Q: The target is a GAF domain-containing protein from Candidatus Schekmanbacteria: MEEFTEKIKSIASQITLENKAKVFEDTIDVVVDFLSKYFNVNSGEVGILLITSNGKFLRFVAPKKLFKSGATFPISKRESVSTRVITTLKPDIQNNLSNIKHLSIYEQVKTSEDKPKAIQKMLTYPLLSESKALGVIQISRKGDTPQQAGPDFTQSDIKKLTDLSPLFLPYLTKSKPDFI

The starting design is a 94-residue minibinder: LEERLGLTPARRALLLRMLILFLNGAFEQPMGFPGDDEEEFQDFLVEVFRQGVTAEELSEVFGVEVSEEDFEDLREVAEYYEENGPVERRRRRR

A model of the two together, with the target as the first chain:
């Protein structure tokens, strides 16, 4: 915990107008590495999404591959878990995603032996600053079955994010690039 | 229409998966797919709106119902993506 906090502060101390985006990416990398180890998930199972400057979209800033690709979706899509979390300011736990969607999505997407594993469980947590959501963290567990994906998320996992998010969110806010 | 949009069987299958996830509000599941699938889908949306494809035409191509409301959401994503998309994207024409 203290090593994580010191690493974030060290990166943030280097911020200038010219290196703002680099500081942001370095901060995200440290956060993702820490969260993946803390929740015992892969780095690709740690999602961070920020509300865009125009207030209309959520944009991925982690995983890095999705950040670089510009993956984005509208907040107006009310069926989205992230939209509910941003609106209600309450975390969401889904431990049985395959029961809701597995028949439709998997039957339609099963076209290759090398297909990625599905998200079976997901924790979505609001990134709060002064009682407003700036985005969400999504910790997921992927697998061919819910059992293979790992343990359920619980209220204990929410408490972990409640304790952790204040340690890094101010630094993300300070370094957030203007193009987001 | 499939020929106009360059839809090989493999590309159509990928884009159909992404479209179904979007329509079901499951888009934030990075779907178990790599980020390349997201970039491909968003590039496709830009092409759809550049070519003036309608919600009805899109529905027919993929065999799924795309409402006018969902189609407008797709348009807004395409417009945002065209301006602010991939970090290493070349500058787009205006």
């Amino acid at each position: 915990m203290e090593e994580f906090t010191e690493k974030i502060k060290s990166i943030a101390s280097q911020i200038t107008l010219e290196n703002k985006a680099k500081v942001f990416e370095d901060t995200i990398d440290v956060v993702v590495d820490f969260l993946s180890k803390y929740f015992n998930v892969n780095s690709g199972e740690v999602g961070i999404l920020l509300i865009t400057s125009n207030g209309k979209f959520l944009r991925f800033v982690a995983p890095k591959k999705l950040f670089k690709s510009g993956a984005t979706f509208p907040i107006s899509k009310r069926e989205s878990v992230s939209t509910r979390v941003i609106t209600t300011l309450k975390p969401d736990i889904q431990n049985n995603l395959s029961n809701i969607k597995h028949l439709s999505i998997y039957e339609q997407v099963k076209t290759s032996e090398d297909k990625p594993k599905a998200i079976q469980k997901m924790l979505t947590y609001p990134l709060l600053s002064e009682s407003k959501a700036l985005g969400v963290i999504q910790i997921s567990r992927k697998g061919d079955t819910p059992q293979q994906a790992g343990p359920d998320f619980t209220q204990s996992d929410i408490k972990k994010l409640t304790d952790l998010s204040p340690l890094f969110l101010p630094y993300l806010t300070k370094s957030k690039p203007d193009f987001i | 229409l499939e020929e106009r949009l360059g839809l090989t069987p493999a590309r159509r299958a990928l884009l159909l998966r992404m479209l179904i996830l979007f329509l079901n509000g499951a888009f934030e599941q990075p779907m178990g797919f790599p980020g390349d699938d997201e970039e491909e889908f968003q590039d496709f949306l830009v092409e759809v709106f550049r070519q003036g494809v309608t919600a009805e035409e899109l529905s027919e191509v993929f065999g799924v119902e795309v409402s006018e409301e969902d189609f407008e959401d797709l348009r807004e994503v395409a417009e945002y993506y065209e301006e602010n998309g991939p970090v290493e994207r070349r500058r787009r024409r205006r």

How does it sit on the target?

A: Binder helix 2 lies against target L66, F73 and I119, with binder E28 hydrogen-bonding around target S80. Helix 5 covers target F57 and P74 and bonds to target R59, while binder V87 pairs backbones with target K68. All structures here, like all gains, losses and neutral effects, are computed rather than measured.

Q: That is our working design. In the first trial, would the binder mutations N24T, A26L and N84Q strengthen its grip?

A: No, predicted binding stays roughly where it was, so they are not kept. Binder Q84 hydrogen-bonds to target R59, as N84's backbone did, while binder G85 loses its bond there. Binder T24 and L26 only graze the target.

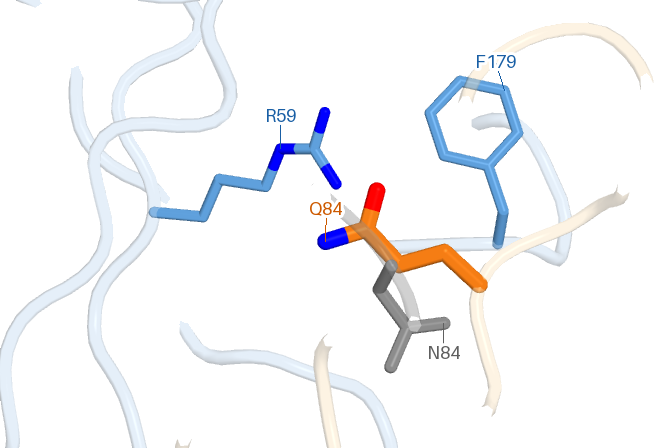
N84Q beside target R59 and F179, with the old side chain gray, the new one orange and target residues blue. Only one of the repeated predictions is pictured each time, with dashes for its possible hydrogen bonds; some don't hold up in repeat predictions, and the text doesn't count them.

Q: In what direction, if any, would L21I move binding?

A: It is predicted to stay put. The isoleucine rests on target Y106, where leucine brushed target I105, but the pose shifts and binder E28 and V87 lose contacts, possibly cancelling the gain.

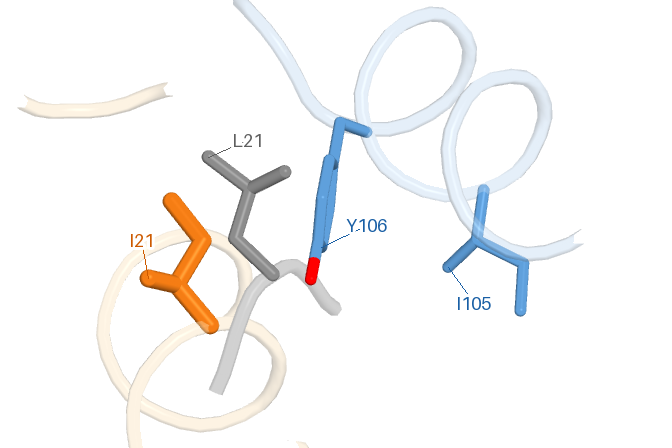
L21I beside target I105 and Y106.

Q: True or false: I20T changes binding very little.

A: True, as modelled. The isoleucine has no lasting target contact and threonine only skims target I105, so little seems at stake.

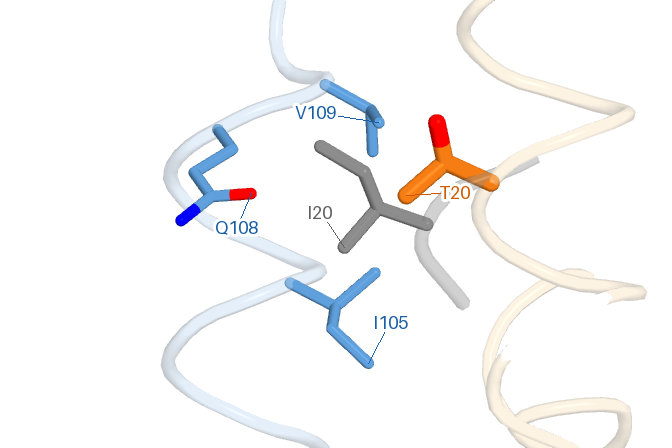
I20T beside target I105, Q108 and V109.

Q: How does V77L affect recognition of the target?

A: Predicted recognition looks essentially the same. The longer side chain keeps target F57 and trades target P74 for T72. Either aliphatic residue seems to fit, although binder G85 and V87 lose backbone bonds.

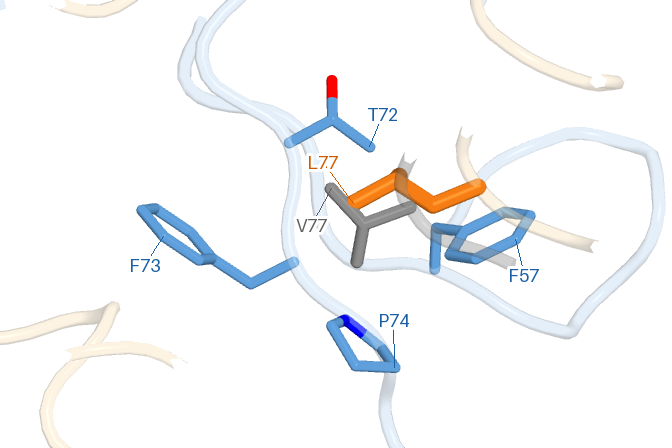
V77L beside target F57, T72, F73 and P74.

Q: Could N24D, F33L and E47D weaken the interaction?

A: Unlikely; it is expected to stay similar. Binder D24 turns a glancing contact with target K101 into a salt bridge, but L33 gives up the phenylalanine's hold on target P116. These may offset each other. Binder position 47 stays off the interface.

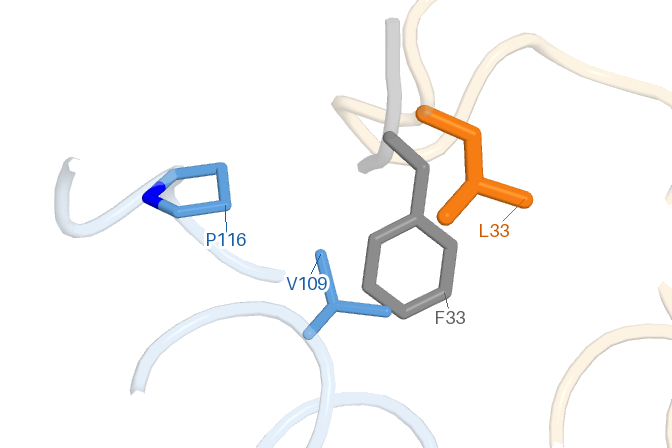
F33L beside target V109 and P116.

Q: Would D73Y strengthen the grip?

A: No, it weakens the predicted grip. Tyrosine lies against target S76, where aspartate grazed target K77, but binder E28 loses packing on target S80 and V81. The ring may be too bulky, or the negative charge may be missed near the lysine.

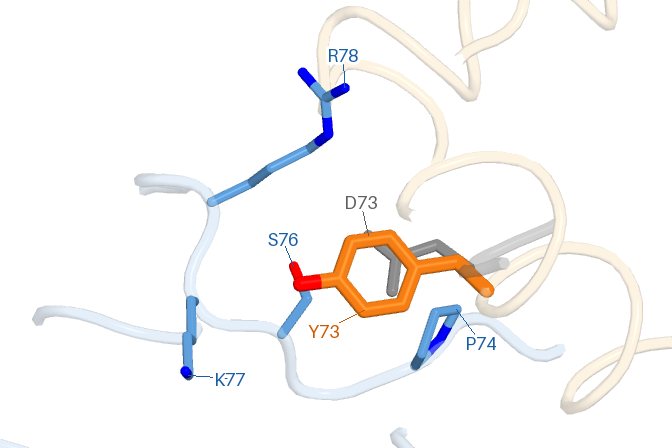
D73Y beside target P74, S76, K77 and R78.

Q: Which way, if any, would A26P, D70K and D73E move binding?

A: Neither way, by prediction. Binder P26 gains a backbone bond with target V81, K70 a salt bridge with target E79, and E73 a hydrogen bond to target S76. Binder F27 and E28 lose some contacts, though, so new bonds need not mean a net gain.

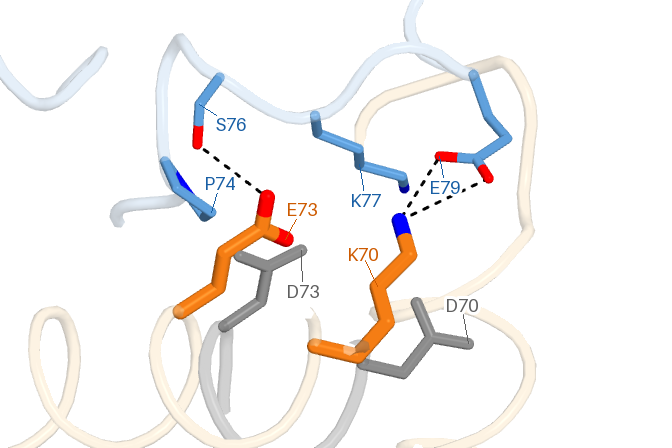
D73E and D70K beside target P74, S76, K77 and E79.

Q: True or false: F22D, E28Q and V87G change binding very little.

A: False; predicted binding deteriorates. No reliable pose emerges, so the new contacts are unknown. The mutations remove hydrophobic side chains from target P74 and F67 and alter the residue bonding to target S80 and S82. Any of these could matter.

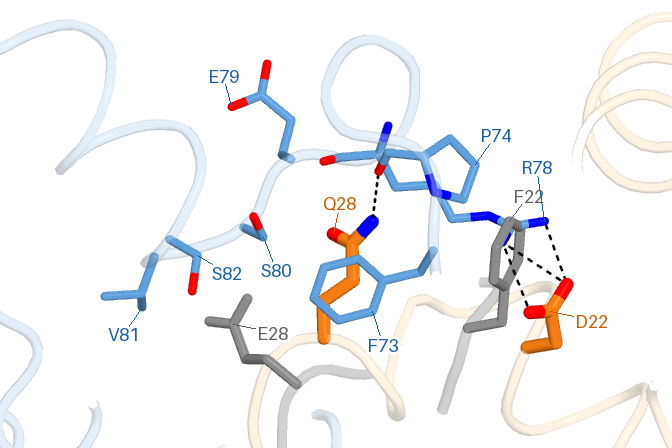
E28Q and F22D beside target F73, P74, S80, V81 and S82.

Q: What do G25A, E38I and D70E do to recognition?

A: It looks essentially unchanged in the predictions. Binder A25 settles against target S80 while E28 loses its packing there. Binder I38 touches target A71, as the glutamate did, and E70 hardly reaches target R78.

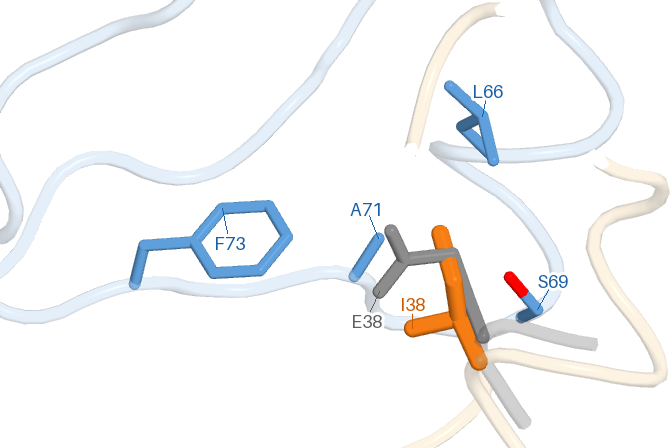
E38I beside target L66, S69, A71 and F73.

Q: Could G25Y weaken the interaction?

A: Yes, it is predicted to. The glycine sits in a loop skimming target E79 and S80, and the tyrosine variant cannot be placed with confidence. Alanine is tolerated in the previous combination, so there may be room for a methyl group but not a ring.

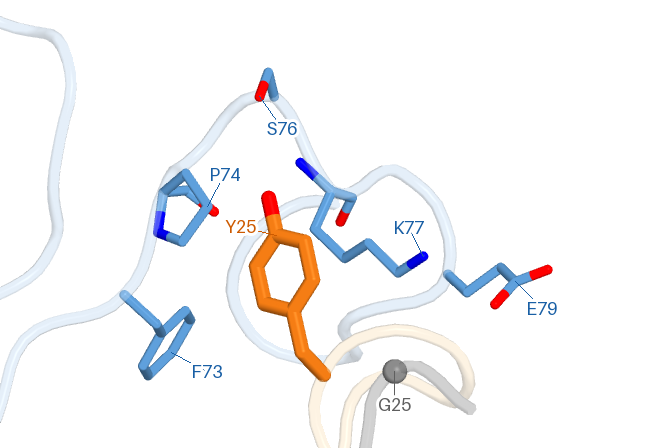
G25Y, laid onto the earlier design's pose, beside target F73, P74, S76, K77 and E79.

Q: Would E38M strengthen the grip?

A: Yes, it strengthens predicted binding, and it is the first mutation carried into the working design. Methionine keeps target A71 and adds target L66. A long, flexible, nonpolar side chain plausibly suits this hydrophobic patch better than charged glutamate, and reaches farther than isoleucine.

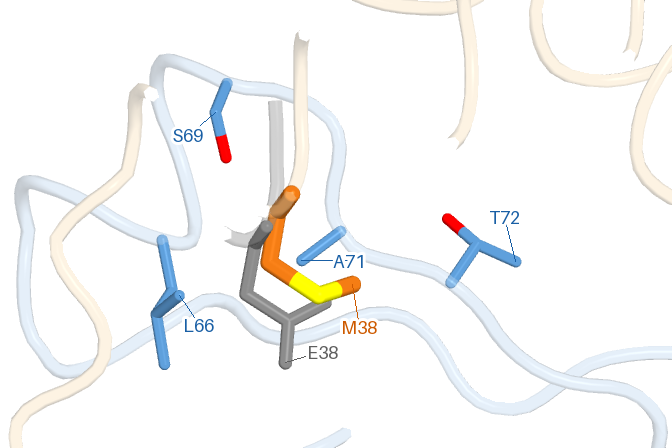
E38M beside target L66, S69, A71 and T72.

Q: From this new working design, in what direction, if any, would Y80F move binding?

A: Downward, as computed. The ring still lies on target T52, F57 and T72, but the hydrogen bonds to target R59 and the backbone of target F179 disappear. Only the hydroxyl is removed, which suggests those bonds matter.

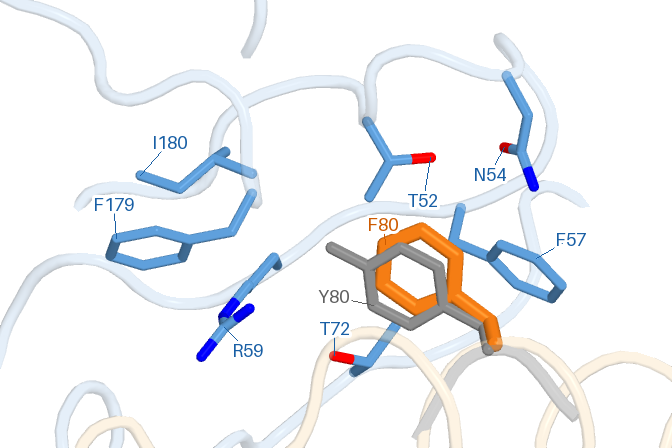
Y80F beside target T52, F57, R59, T72 and F179.

Q: True or false: L23H, D70K and Y80F together change binding very little.

A: False; predicted binding deteriorates sharply. Binder F80 again lacks the hydrogen bonds, H23 loses a faint contact with target K77, and reversing the charge of D70 breaks its salt bridge to that lysine. The drop exceeds that of Y80F alone, so one or both companions probably contribute.

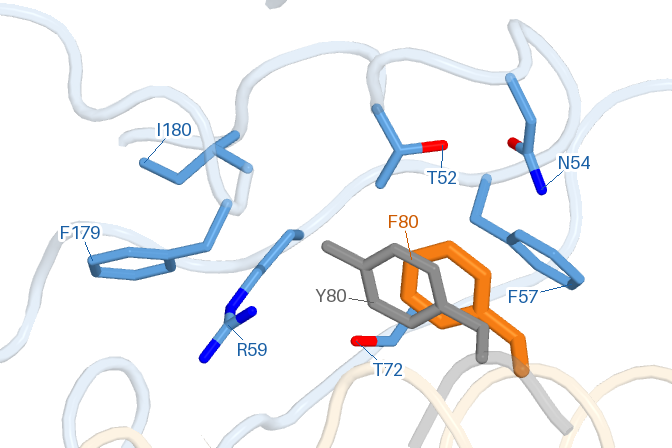
Y80F beside target T52, N54, F57, R59 and F179.

Q: How would Q29S, D37F and Y81P affect recognition?

A: Predicted recognition suffers greatly. There is no dependable pose, and the original residues touch the target lightly at most, so contacts do not explain it. Proline might disrupt helix 5 next to binder Y80, but this trial does not isolate it.

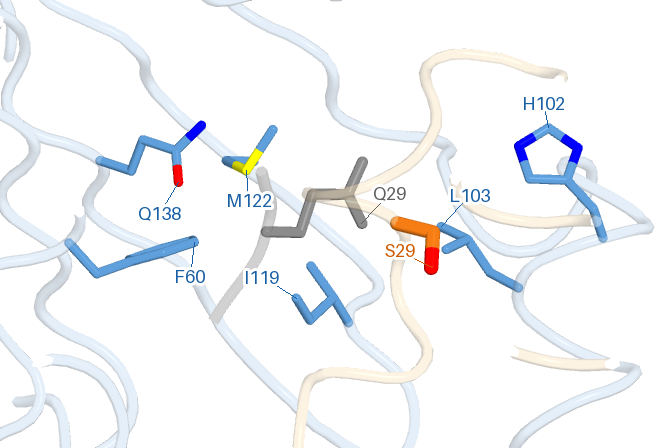
Q29S, laid onto the earlier design's pose, beside target H102, L103, I119 and M122.

Q: Could N24E, F27V and E76D weaken the interaction?

A: Unlikely; modelled binding stays similar. Binder V27 keeps target F73 and D76 keeps target F57, despite their smaller size, while binder position 24 remains at the fringe.

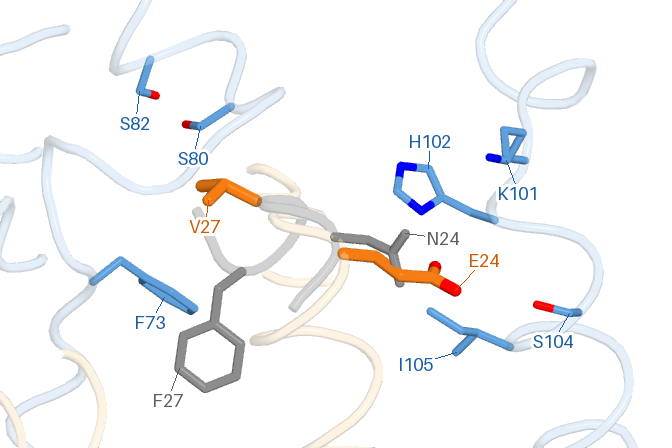
F27V and N24E beside target F73, S80, H102 and S104.

Q: Would A26P alone strengthen the grip?

A: No, the predicted grip weakens. In the working design the alanine rests on target H102, and proline loses that contact. In the earlier neutral trial with A26P, there was no such contact to lose and other mutations came along, either of which may explain the difference.

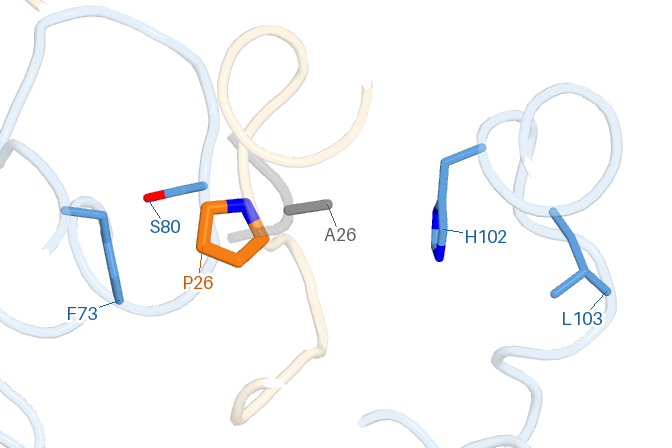
A26P beside target F73, S80, H102 and L103.

Q: Which way, if any, would V53I move binding?

A: It is expected to stay put. Neither side chain makes steady contact with the target from this loop.

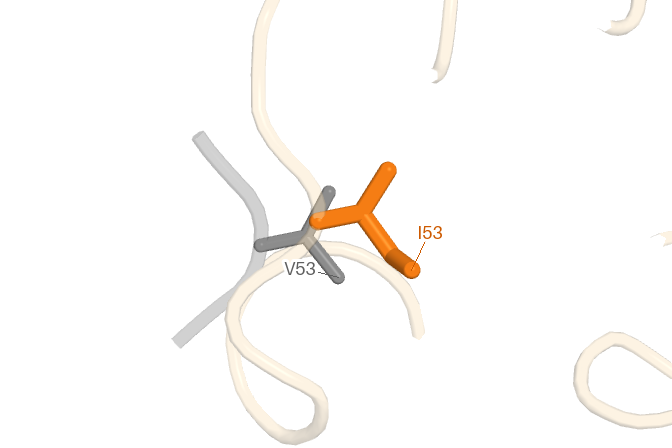
V53I, with no target residue near enough to draw.

Q: True or false: R17E, P30V and R90V change binding very little.

A: False; predicted binding improves greatly, and all three join the working design. Binder V30 packs against target L66 and F73, where proline made only light contact. Binder V90 meets target F179, where arginine had no steady partner. Binder E17 lets go of target Y106 and V109, and binder L14 takes up contact with that tyrosine. Better matching of nonpolar surfaces is a plausible reason, but no single mutation can be credited.

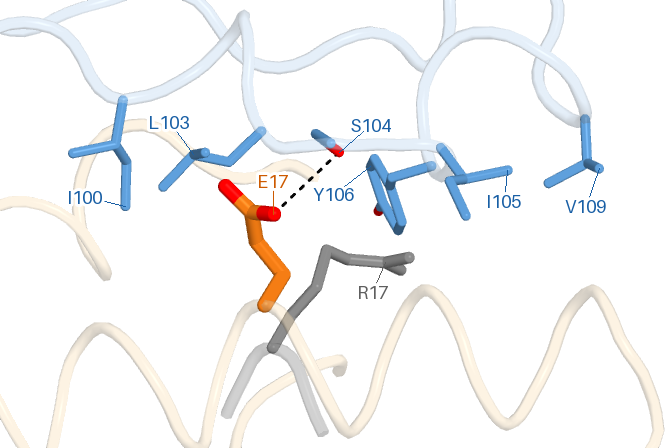
R17E beside target L103, I105, Y106 and V109.

Q: Which design comes out best overall?

A: The one carrying R17E, P30V, E38M and R90V, which has a confidently modelled interface and is predicted to bind far better than the start: LEERLGLTPARRALLLEMLILFLNGAFEQVMGFPGDDMEEFQDFLVEVFRQGVTAEELSEVFGVEVSEEDFEDLREVAEYYEENGPVERVRRRR

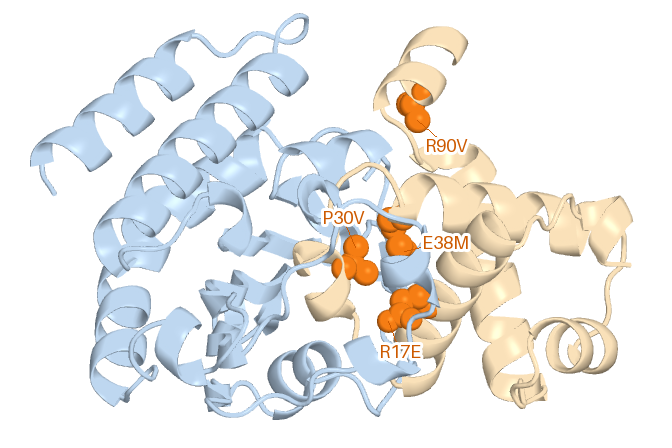
The final complex, with the target pale blue, the binder pale orange and side chains that differ from the start as orange spheres.

Q: So what does this target want from a binder?

A: The predictions favor nonpolar side chains over target L66, A71 and F73, with methionine at binder position 38 the clearest case. They favor binder V30 on that patch, V90 on target F179 and glutamate at binder position 17 as a set. On helix 5, they favor tyrosine at 80, its ring on target F57 and its hydroxyl available to target R59, with an aliphatic residue at binder position 77. Acidic residues at binder positions 70 and 73 appear to suit target K77 and S76. Binder M31 and P34 also carry the final interface, though neither is varied.

The predictions disfavor tyrosine at binder positions 25 and 73, phenylalanine at 80, and proline at 26 where alanine meets target H102. With less certainty, since these come only in combinations, they also argue against replacing binder F22, E28 and V87 together, or putting proline at binder position 81.